# Reading an antibody interface with bacterial thioredoxin

The surface this antibody Fv covers on bacterial thioredoxin includes a tryptophan-bearing loop, the start of the helix that follows it, and neighbouring loops with acidic and hydrophobic side chains. All structures and outcomes here are computed, not measured, and real binding may differ.

Target sequence: MSDGKATVSVTDDSFSDDVLSSSTPVLVDFWATWCGPCKMVAPVLEEIATEKAGQLTVAKIDVDANPATARDFQVVSIPTMILFKDGAPVKRIVGAKGKAALLRELADVV

Starting design: VH: QITLKESGPTLVKPTQTLTLTCTVSGFSDANYMDNWIRQPPGKALEWLGVIAKSDLIFYNAAFMSRLTITKDNSKNQVVLTMNNMDPVDTATYYCARRIFYPDGEIKAYWGQGTLVTVSS VL: DIQMTQSPSSLSASVGDRVTITCKASQDIGYFLAWYQQKPGKAPKLLIYDASSRATGVPDRFSGSGYGTDFTFTISSLQPEDIATYFCQQYFIPPFTFGQGTKLEIK

Modelled complex:
């Protein structure tokens, strides 16, 4: 059974297929279990993933388990969200944001 | 079971550089952060910095100019380097691992601590 | 930096007493608050994590509560072995600061 979440988990191994090759834009949340602000933004990202289904995929990647992707995209603080479109990073959002702020950041793409 | 042990000099002269090594024994797949914390005699705990499993590093700004935390993965060690030691830096130095399990459980393992005295 | 202020700095109580220690954060830290016990000459021991969850092996008499900025640690019935200094620590954002400690003695 799925865990009921609208966001999807990605790994270093799955990133190319799930994010870079995706036909929809993918907002990737870089997080870790020790990150308080990451945990505060997680419910907001679930809401966005539900509301934008079909237009935007929201993916999450744990940087402790998947350090290569964080290194490749120069993630030096968390949470960091990177919007990917057509295999390329097109927007970077650093720090926890409320839903309205995130939607404003994403408005020119989704 | 995870154990941590601090090692390094116990007496340092002012202006010298302190290097302390935290050796970690045992294994866990869970995420963690390795902290360095000190306690001057009779005083409160002071958080110095942390290195996460992902190699993300955070320092206390008060010490940032003279503090470096590194890992030696071949020896399962976390190393604290602190430049320009002063008598006010006399303290017991601890390394501590906080482990974050998927079910939400948190465990903390501390080394026994090592007293570092800074005097001429 | 988030400052953690504990009250009282010290207290003296009798075996069997209910003991309460408070910790106030200078800004909202959610539930990301731990309580530690430190006996003389020993490293701190984690008692409570996430404001209210007891760590494994910690007796039921220890409890914690709070959210945001105001947190409380309680020993429901003080035992002789509870003589220690107690610290809170926030781990919401670095630096993960400690309170100044509360020294607990038996009358």
């Amino acid at each position: 059974m799925s865990d009921g979440k609208a966001t999807v988990s990605v790994t270093d191994d799955s990133f190319s297929d799930d994010v870079l090759s995706s036909s929809t834009p993918v907002l990737v949340d870089f997080w870790a279990t020790w990150c308080g602000p990451c945990k505060m933004v997680a419910p907001v990202l679930e809401e966005i993933a539900t509301e934008k289904a079909g237009q935007l995929t929201v993916a999450k990647i744990d940087v402790d388990a998947n350090p290569a992707t964080a290194r490749d995209f120069q993630v030096v603080s968390i949470p960091t969200m990177i919007l990917f479109k057509d295999g390329a990073p097109v927007k970077r959002i650093v720090g926890a944001k409320g839903k309205a702020a995130l939607l404003r950041e994403l408005a020119d793409v989704v | 079971q995870i154990t941590l042990k601090e090692s390094g000099p116990t007496l340092v002269k002012p202006t010298q550089t302190l290097t302390l090594t935290c050796t970690v024994s045992g294994f866990s797949d869970a995420n963690y952060m390795d902290n360095w914390i000190r306690q001057p005699p009779g005083k409160a705990l002071e958080w110095l910095g942390v290195i996460a499993k992902s190699d993300l590093i955070f320092y206390n700004a008060a010490f940032m100019s003279r503090l470096t935390i590194t890992k030696d993965n071949s020896k399962n060690q976390v190393v604290l380097t602190m430049n320009n030691m002063d008598p006010v830096d006399t303290a017991t130095y601890y390394c501590a691992r906080r482990i974050f399990y998927p079910d939400g459980e948190i465990k903390a393992y501390w080394g026994q601590g090592t007293l570092v005295t800074v005097s001429s | 930096d988030i400052q953690m202020t504990q009250s009282p700095s010290s207290l003296s109580a009798s075996v069997g007493d209910r003991v309460t220690i408070t910790c106030k954060a200078s800004q909202d830290i959610g539930y990301f608050l731990a309580w530690y016990q430190q006996k003389p000459g020993k490293a701190p021991k984690l008692l409570i994590y996430d404001a209210s969850s007891r760590a494994t092996g910690v007796p039921d008499r220890f409890s914690g509560s709070g959210y945001g900025t105001d947190f409380t640690f309680t020993i429901s019935s003080l035992q002789p072995e509870d003589i220690a200094t107690y610290f809170c620590q926030q781990y919401f954002i670095p630096p993960f600061t400690f309170g100044q400690g509360t020294k607990l003695e038996i009358k």

The prefixes H: and L: mark the binder's heavy and light chains, and residues without a prefix belong to the target. Numbering runs sequentially along each chain, without following an antibody scheme. Each variant is made from the current lead and compared with it, beginning with the starting design.

## L:p.Ile93Phe

Is the L:p.Ile93Phe variant worth synthesizing if the goal is tighter predicted binding?

Result: No, it is predicted to bind worse, and the edit is dropped. L:Ile93, in CDR-L3, rests against Pro37 in the target helix. Phenylalanine is also hydrophobic, but its larger, rigid ring may fit poorly here. That is an inference, since the variant has no reliable bound structure.

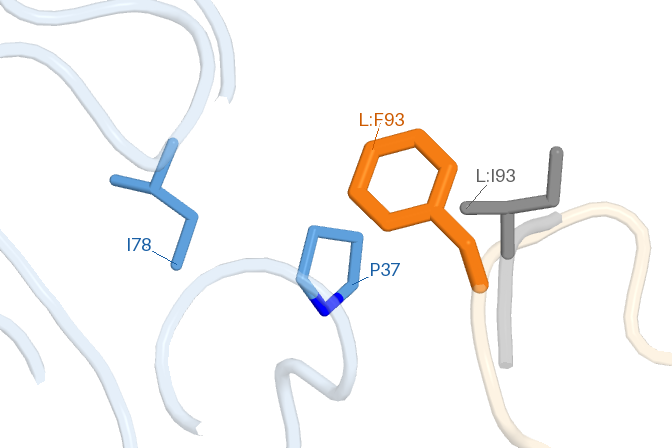
L:p.Ile93Phe beside Pro37 and Ile78, with the old side chain in gray, the new one in orange and target residues in blue. The close-ups each come from a single predicted structure, whose polar contacts are dashed; a bond that most other predictions lack is treated as absent in the text.

## H:p.Asn31Arg and H:p.Met33Arg

Do H:p.Asn31Arg and H:p.Met33Arg make the modelled association less stable?

Result: Yes, it is predicted to become less stable, so neither is kept. In CDR-H1, H:Asn31 hydrogen-bonds to Thr33 and Asp62 and touches Asp64, while H:Met33 lies against Trp34. Two long, charged arginines may be hard to accommodate despite the acidic neighbours. Their placement is uncertain, and neither can be blamed alone.

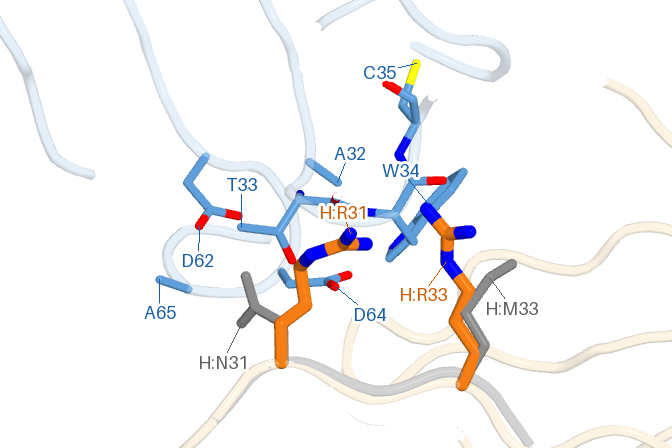
H:p.Asn31Arg and H:p.Met33Arg, laid onto the earlier design's pose, near Thr33, Trp34, Asp62 and Asp64.

## L:p.Phe32Leu

Is L:p.Phe32Leu expected to strengthen, weaken or preserve binding?

Result: It weakens binding, by this prediction, and is set aside. The ring of L:Phe32 in CDR-L1 covers Gly36, Lys39 and Met40 on the helix. Leucine keeps the hydrophobic character but gives up the broad, flat face, which may matter here. The variant's own contacts are unresolved.

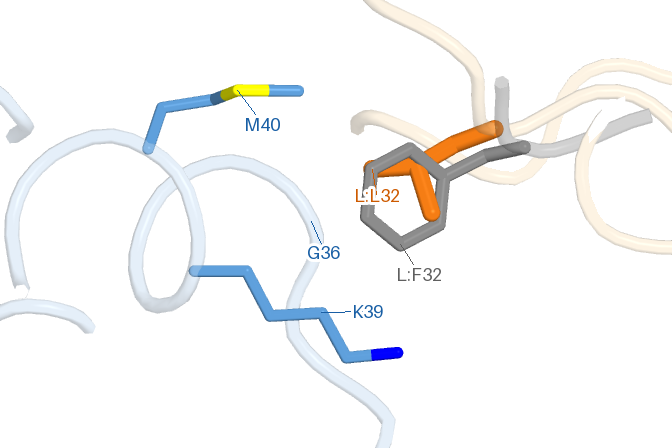
L:p.Phe32Leu with Gly36, Lys39 and Met40.

## L:p.Phe32Trp and L:p.Phe92His

Do the predictions make L:p.Phe32Trp with L:p.Phe92His worth synthesizing for tighter binding?

Result: No, weaker binding is expected, and the current lead stays. The two phenylalanines share the helix, with L:Phe92 of CDR-L3 covering Gly36, Pro37 and Met40. Tryptophan adds bulk and histidine adds polarity, and either could disturb that packing. No dependable structure shows which does.

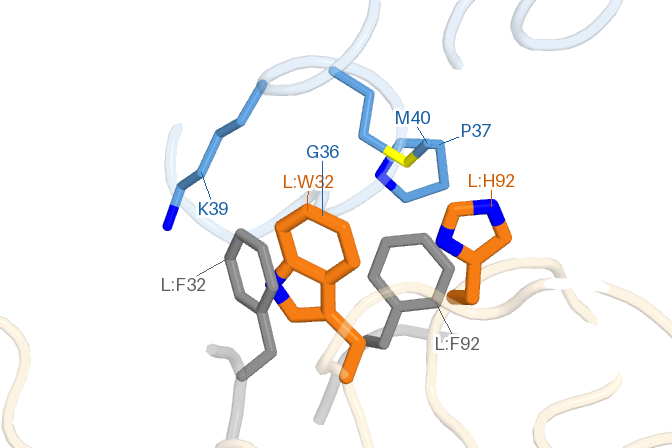
L:p.Phe32Trp and L:p.Phe92His with Gly36, Pro37, Lys39 and Met40.

## L:p.Tyr31Glu and L:p.Phe92Ile

Do L:p.Tyr31Glu and L:p.Phe92Ile destabilize the computed complex?

Result: Yes, predicted stability falls, and both are discarded. L:Tyr31 in CDR-L1 only grazes Lys39, whereas L:Phe92 sits squarely on the helix. Glutamate could in principle attract the lysine, but the pair also removes two aromatic rings. The variant cannot be placed with confidence, and the two effects remain entangled.

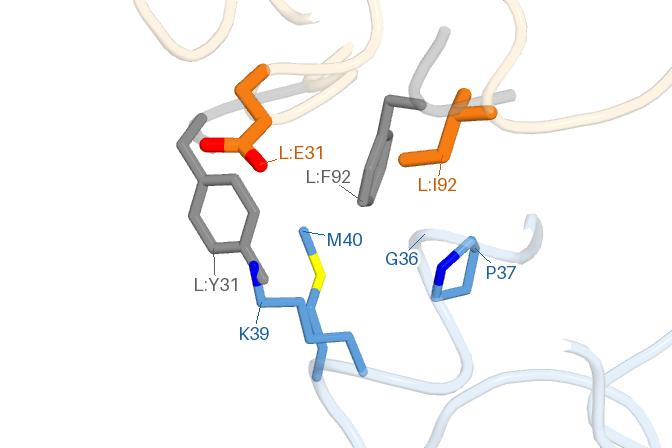
L:p.Tyr31Glu and L:p.Phe92Ile near Gly36, Pro37, Lys39 and Met40.

## H:p.Ser54His and L:p.Ile93Val

What is the best estimate for H:p.Ser54His with L:p.Ile93Val: stronger, weaker or unchanged predicted binding?

Result: Weaker, as computed, so neither goes forward. H:Ser54 in CDR-H2 nestles against Val63 and Asp64 and hydrogen-bonds to Asp64, partly through backbone atoms. Histidine may be too large for that spot, while valine shortens the side chain that meets Pro37. With the bound arrangement in doubt, either edit could be responsible.

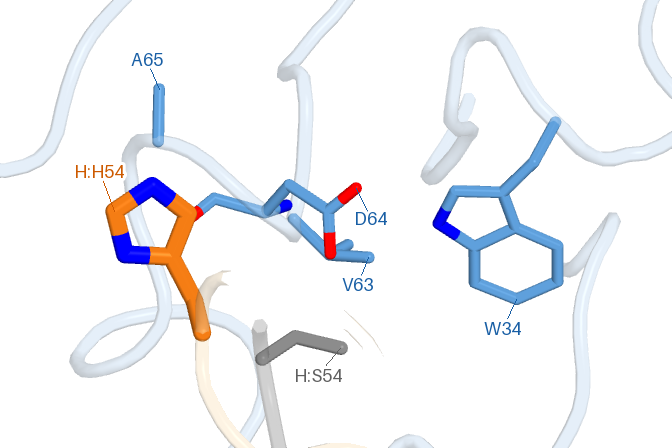
H:p.Ser54His with Trp34, Val63, Asp64 and Ala65.

## H:p.Leu56Gln

Is H:p.Leu56Gln worth making if tighter predicted binding is the goal?

Result: No, it is expected to bind worse, and leucine stays. H:Leu56 in CDR-H2 fits against a hydrophobic cluster of Trp34, Val76 and Ile78. A glutamine amide would probably shed water there without gaining good hydrogen-bond partners, although the variant's structure is too uncertain to show this.

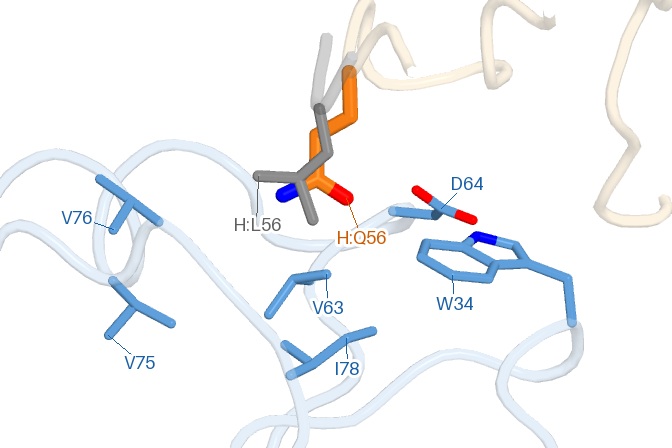
H:p.Leu56Gln among Trp34, Val76 and Ile78.

## H:p.Met33Leu and H:p.Phe58Tyr

Do H:p.Met33Leu and H:p.Phe58Tyr make the modelled association less stable?

Result: No, it is predicted to become far more stable, and this variant becomes the current lead. H:Leu33 meets Trp34 as methionine does. In CDR-H2, H:Tyr58 retains phenylalanine's contact with Trp34 and adds a hydrogen bond to the backbone of Ile78. The added hydroxyl plausibly anchors the ring, but the edits arrive together, so the gain belongs to the pair.

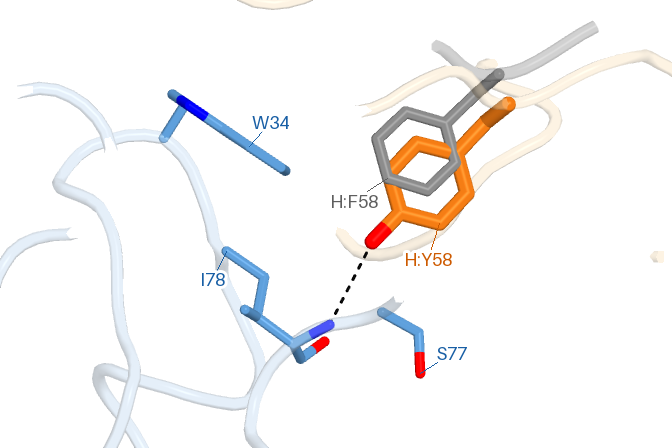
H:p.Phe58Tyr with Trp34, Ser77 and Ile78.

## H:p.Lys53Asn

Is H:p.Lys53Asn expected to strengthen, weaken or preserve binding?

Result: It roughly preserves binding, by this prediction, and the current lead keeps lysine. H:Lys53 in CDR-H2 leans on Asp64, which the shorter, neutral asparagine hardly reaches. Losing the charge and most of the contact changes little, suggesting that these opposite charges contribute less than their closeness implies.

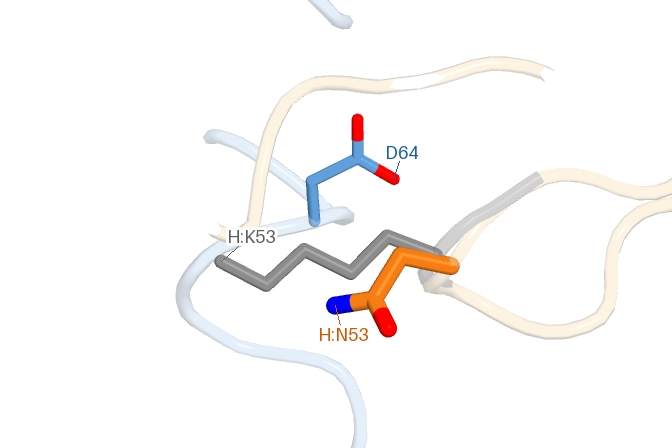
H:p.Lys53Asn beside Asp64.

## H:p.Asn31Phe

Do the predictions make H:p.Asn31Phe worth synthesizing for tighter binding?

Result: No, predicted binding is far worse, and the edit is rejected. H:Asn31 faces the polar patch of Thr33, Asp62 and Asp64. A phenyl ring cannot replace its side-chain hydrogen bonds and may crowd the aspartates. No trustworthy bound structure emerges to check this.

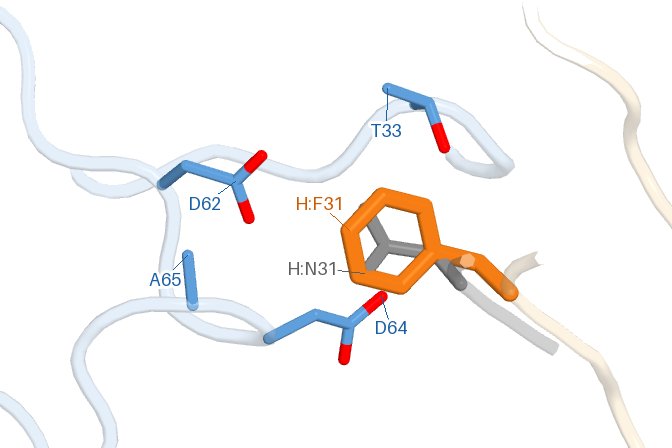
H:p.Asn31Phe with Thr33, Asp62, Asp64 and Ala65.

## L:p.Ile93Ala

Does L:p.Ile93Ala destabilize the computed complex?

Result: No, predicted stability is about the same, and the edit is not adopted. Alanine still reaches Pro37. Nearby, L:Phe92 gains a backbone-to-backbone hydrogen bond with Gly36, while L:Phe32 loses touch with Met40. These shifts may offset each other, and isoleucine's extra bulk appears dispensable.

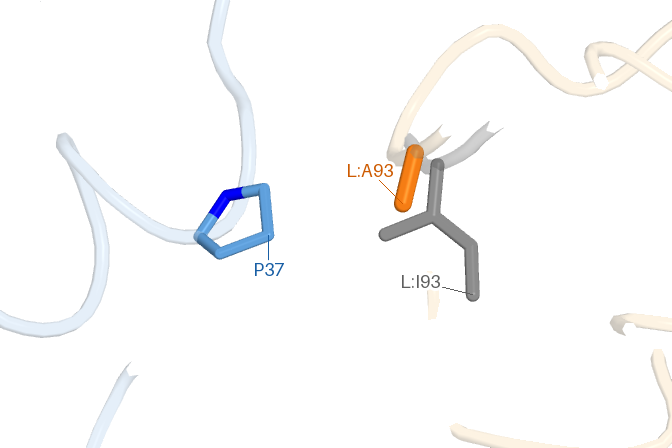
L:p.Ile93Ala beside Pro37.

## H:p.Tyr58Thr and L:p.Tyr91Asp

What is the best estimate for H:p.Tyr58Thr with L:p.Tyr91Asp: stronger, weaker or unchanged predicted binding?

Result: Much weaker, as computed, so both tyrosines stay. H:Tyr58 engages Trp34 and the Ile78 backbone, while L:Tyr91 in CDR-L3 only brushes Trp34. Neither replacement holds a consistent contact with the target. The heavy-chain loss is more visible, but placing a charged aspartate near the tryptophan may also carry a cost.

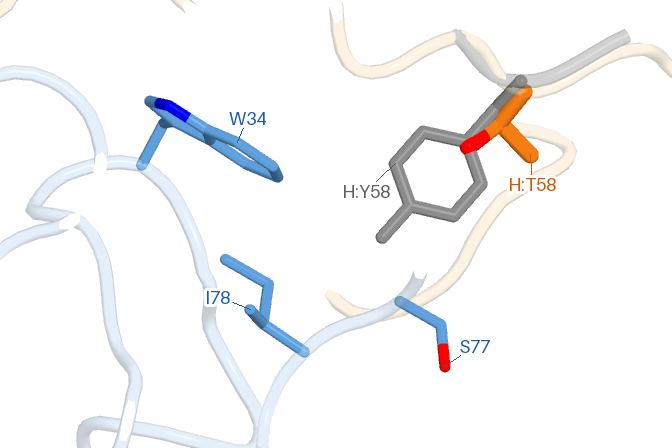
H:p.Tyr58Thr with Trp34, Ser77 and Ile78.

## L:p.Phe92Glu

Is L:p.Phe92Glu worth making if tighter predicted binding is the goal?

Result: No, it is expected to bind far worse and is dropped. L:Phe92 covers Gly36, Pro37 and Met40, a largely nonpolar patch with no positive side chain to balance glutamate. Lost packing and the cost of burying a charge are likely reasons, though the new contacts cannot be assigned.

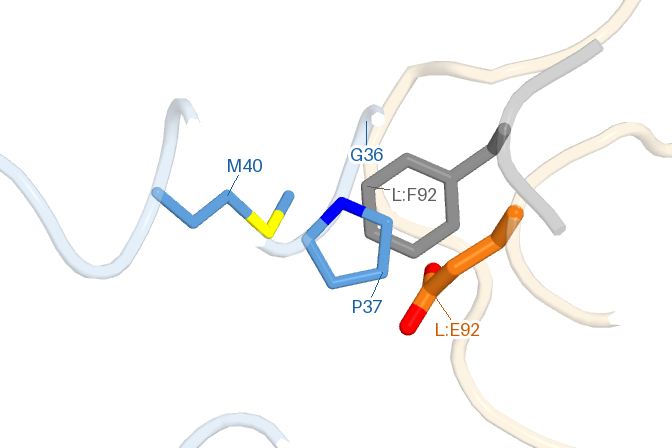
L:p.Phe92Glu with Gly36, Pro37 and Met40.

## L:p.Ile93Glu

Does L:p.Ile93Glu make the modelled association less stable?

Result: No, it is predicted to become more stable, and the edit joins the current lead. Glutamate keeps the contact with Pro37, L:Phe92 gains the backbone hydrogen bond to Gly36, and L:Phe32 loses Met40. Alanine produces the same changes without the benefit, so these contacts do not explain glutamate's advantage.

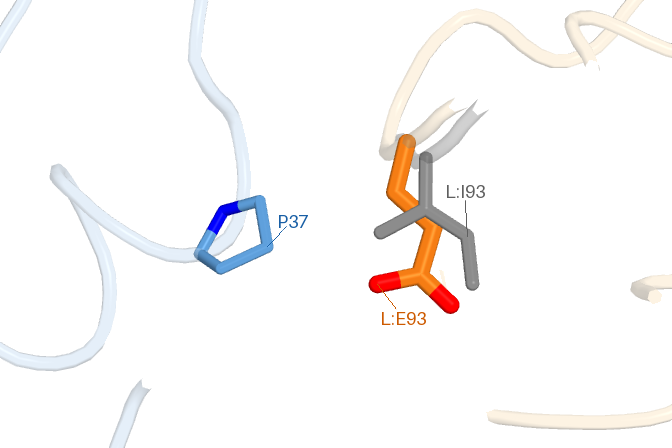
L:p.Ile93Glu beside Pro37.

## L:p.Phe92Tyr

Is L:p.Phe92Tyr expected to strengthen, weaken or preserve binding?

Result: It preserves binding at about the same level, by this prediction, and phenylalanine is retained. Tyrosine covers the same Gly36, Pro37 and Met40 and keeps the backbone hydrogen bond to Gly36. The shared ring appears to do the packing, with the hydroxyl tolerated but finding no target partner.

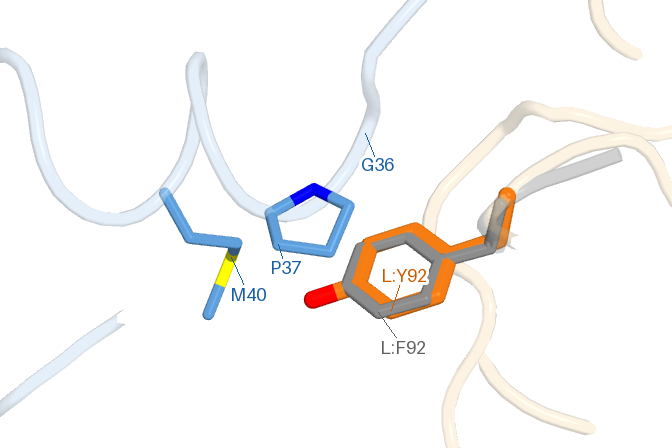
L:p.Phe92Tyr with Gly36, Pro37 and Met40.

## H:p.Tyr58His

Do the predictions make H:p.Tyr58His worth synthesizing for tighter binding?

Result: No, far weaker binding is expected, and the current lead stands. H:Tyr58 lies against Trp34 and Ser77 and hydrogen-bonds to the Ile78 backbone. Histidine maintains none of this. Although aromatic and able to form hydrogen bonds, it is probably too short to span the same distance.

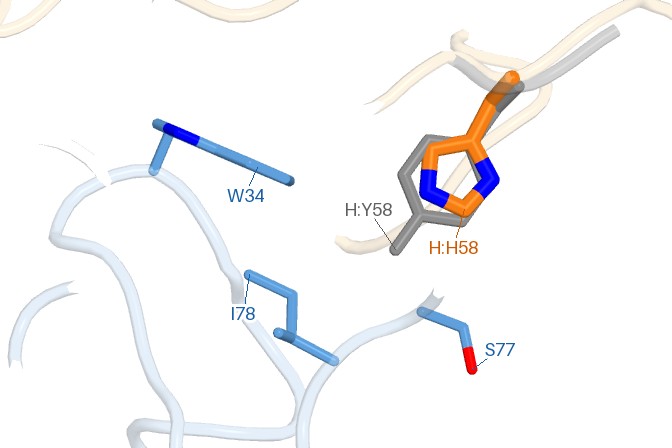
H:p.Tyr58His with Trp34, Ser77 and Ile78.

## H:p.Asn31Ser

Does H:p.Asn31Ser destabilize the computed complex?

Result: No, predicted stability rises, and the edit enters the current lead. Just before this edit, H:Asn31 hydrogen-bonds to Thr33 and touches Asp64. Serine keeps the Asp64 contact and hydrogen-bonds to that residue instead. A compact hydroxyl paired with a carboxylate may suit this site better than the longer amide does.

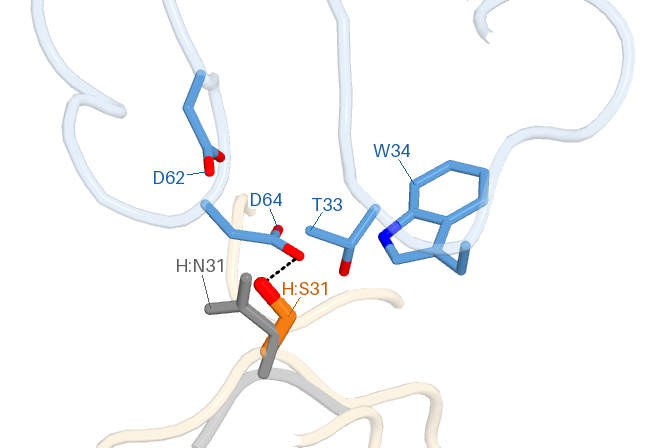
H:p.Asn31Ser with Thr33, Trp34, Asp62 and Asp64.

## H:p.Tyr58Trp

What is the best estimate for H:p.Tyr58Trp: stronger, weaker or unchanged predicted binding?

Result: Weaker, as computed, so tyrosine stays. Tryptophan touches Trp34 and Ile78 but lacks tyrosine's backbone hydrogen bond and Ser77 contact. Neighbouring H:Leu56 also comes away from Trp34, suggesting that the larger ring disturbs the packing around it.

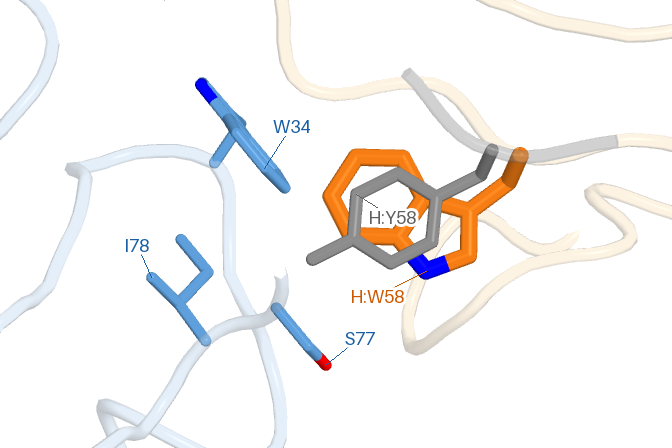
H:p.Tyr58Trp with Trp34, Ser77 and Ile78.

## What this target wants from a binder

The best design overall carries H:p.Asn31Ser, H:p.Met33Leu, H:p.Phe58Tyr and L:p.Ile93Glu. It is predicted to bind far better than the starting design, and its interface is modelled with confidence.

Final design: VH: QITLKESGPTLVKPTQTLTLTCTVSGFSDASYLDNWIRQPPGKALEWLGVIAKSDLIYYNAAFMSRLTITKDNSKNQVVLTMNNMDPVDTATYYCARRIFYPDGEIKAYWGQGTLVTVSS VL: DIQMTQSPSSLSASVGDRVTITCKASQDIGYFLAWYQQKPGKAPKLLIYDASSRATGVPDRFSGSGYGTDFTFTISSLQPEDIATYFCQQYFEPPFTFGQGTKLEIK

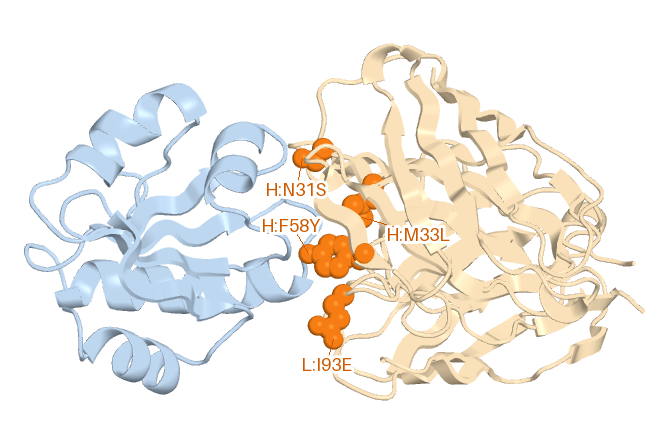
The whole final complex, with the target in pale blue, the binder in pale orange and side chains that differ from the start as orange spheres.

The predictions favor a hydrophobic enclosure around Trp34, formed here by H:Leu33, H:Ala52, H:Leu56, H:Tyr58 and H:Phe100, although the alanine and phenylalanine are never varied. Leucine is preferred to polar glutamine at H:56. At H:58, tyrosine combines ring packing with a hydrogen bond to the Ile78 backbone, which neither histidine nor tryptophan reproduces.

Around Asp64, the favored side chains are small hydrogen-bond donors, as in H:Ser31 and H:Ser54. Every variant with a bulky residue at either position fares worse, though only phenylalanine at H:31 is tested alone. A positive charge at H:53 appears optional.

Over the helix, the predictions favor phenylalanine at L:32 and phenylalanine or tyrosine at L:92, and they argue against leucine at the former and glutamate at the latter. One residue along, at L:93, the preference reverses: glutamate is the best side chain tried, for reasons the contacts leave open, and phenylalanine is the one to avoid.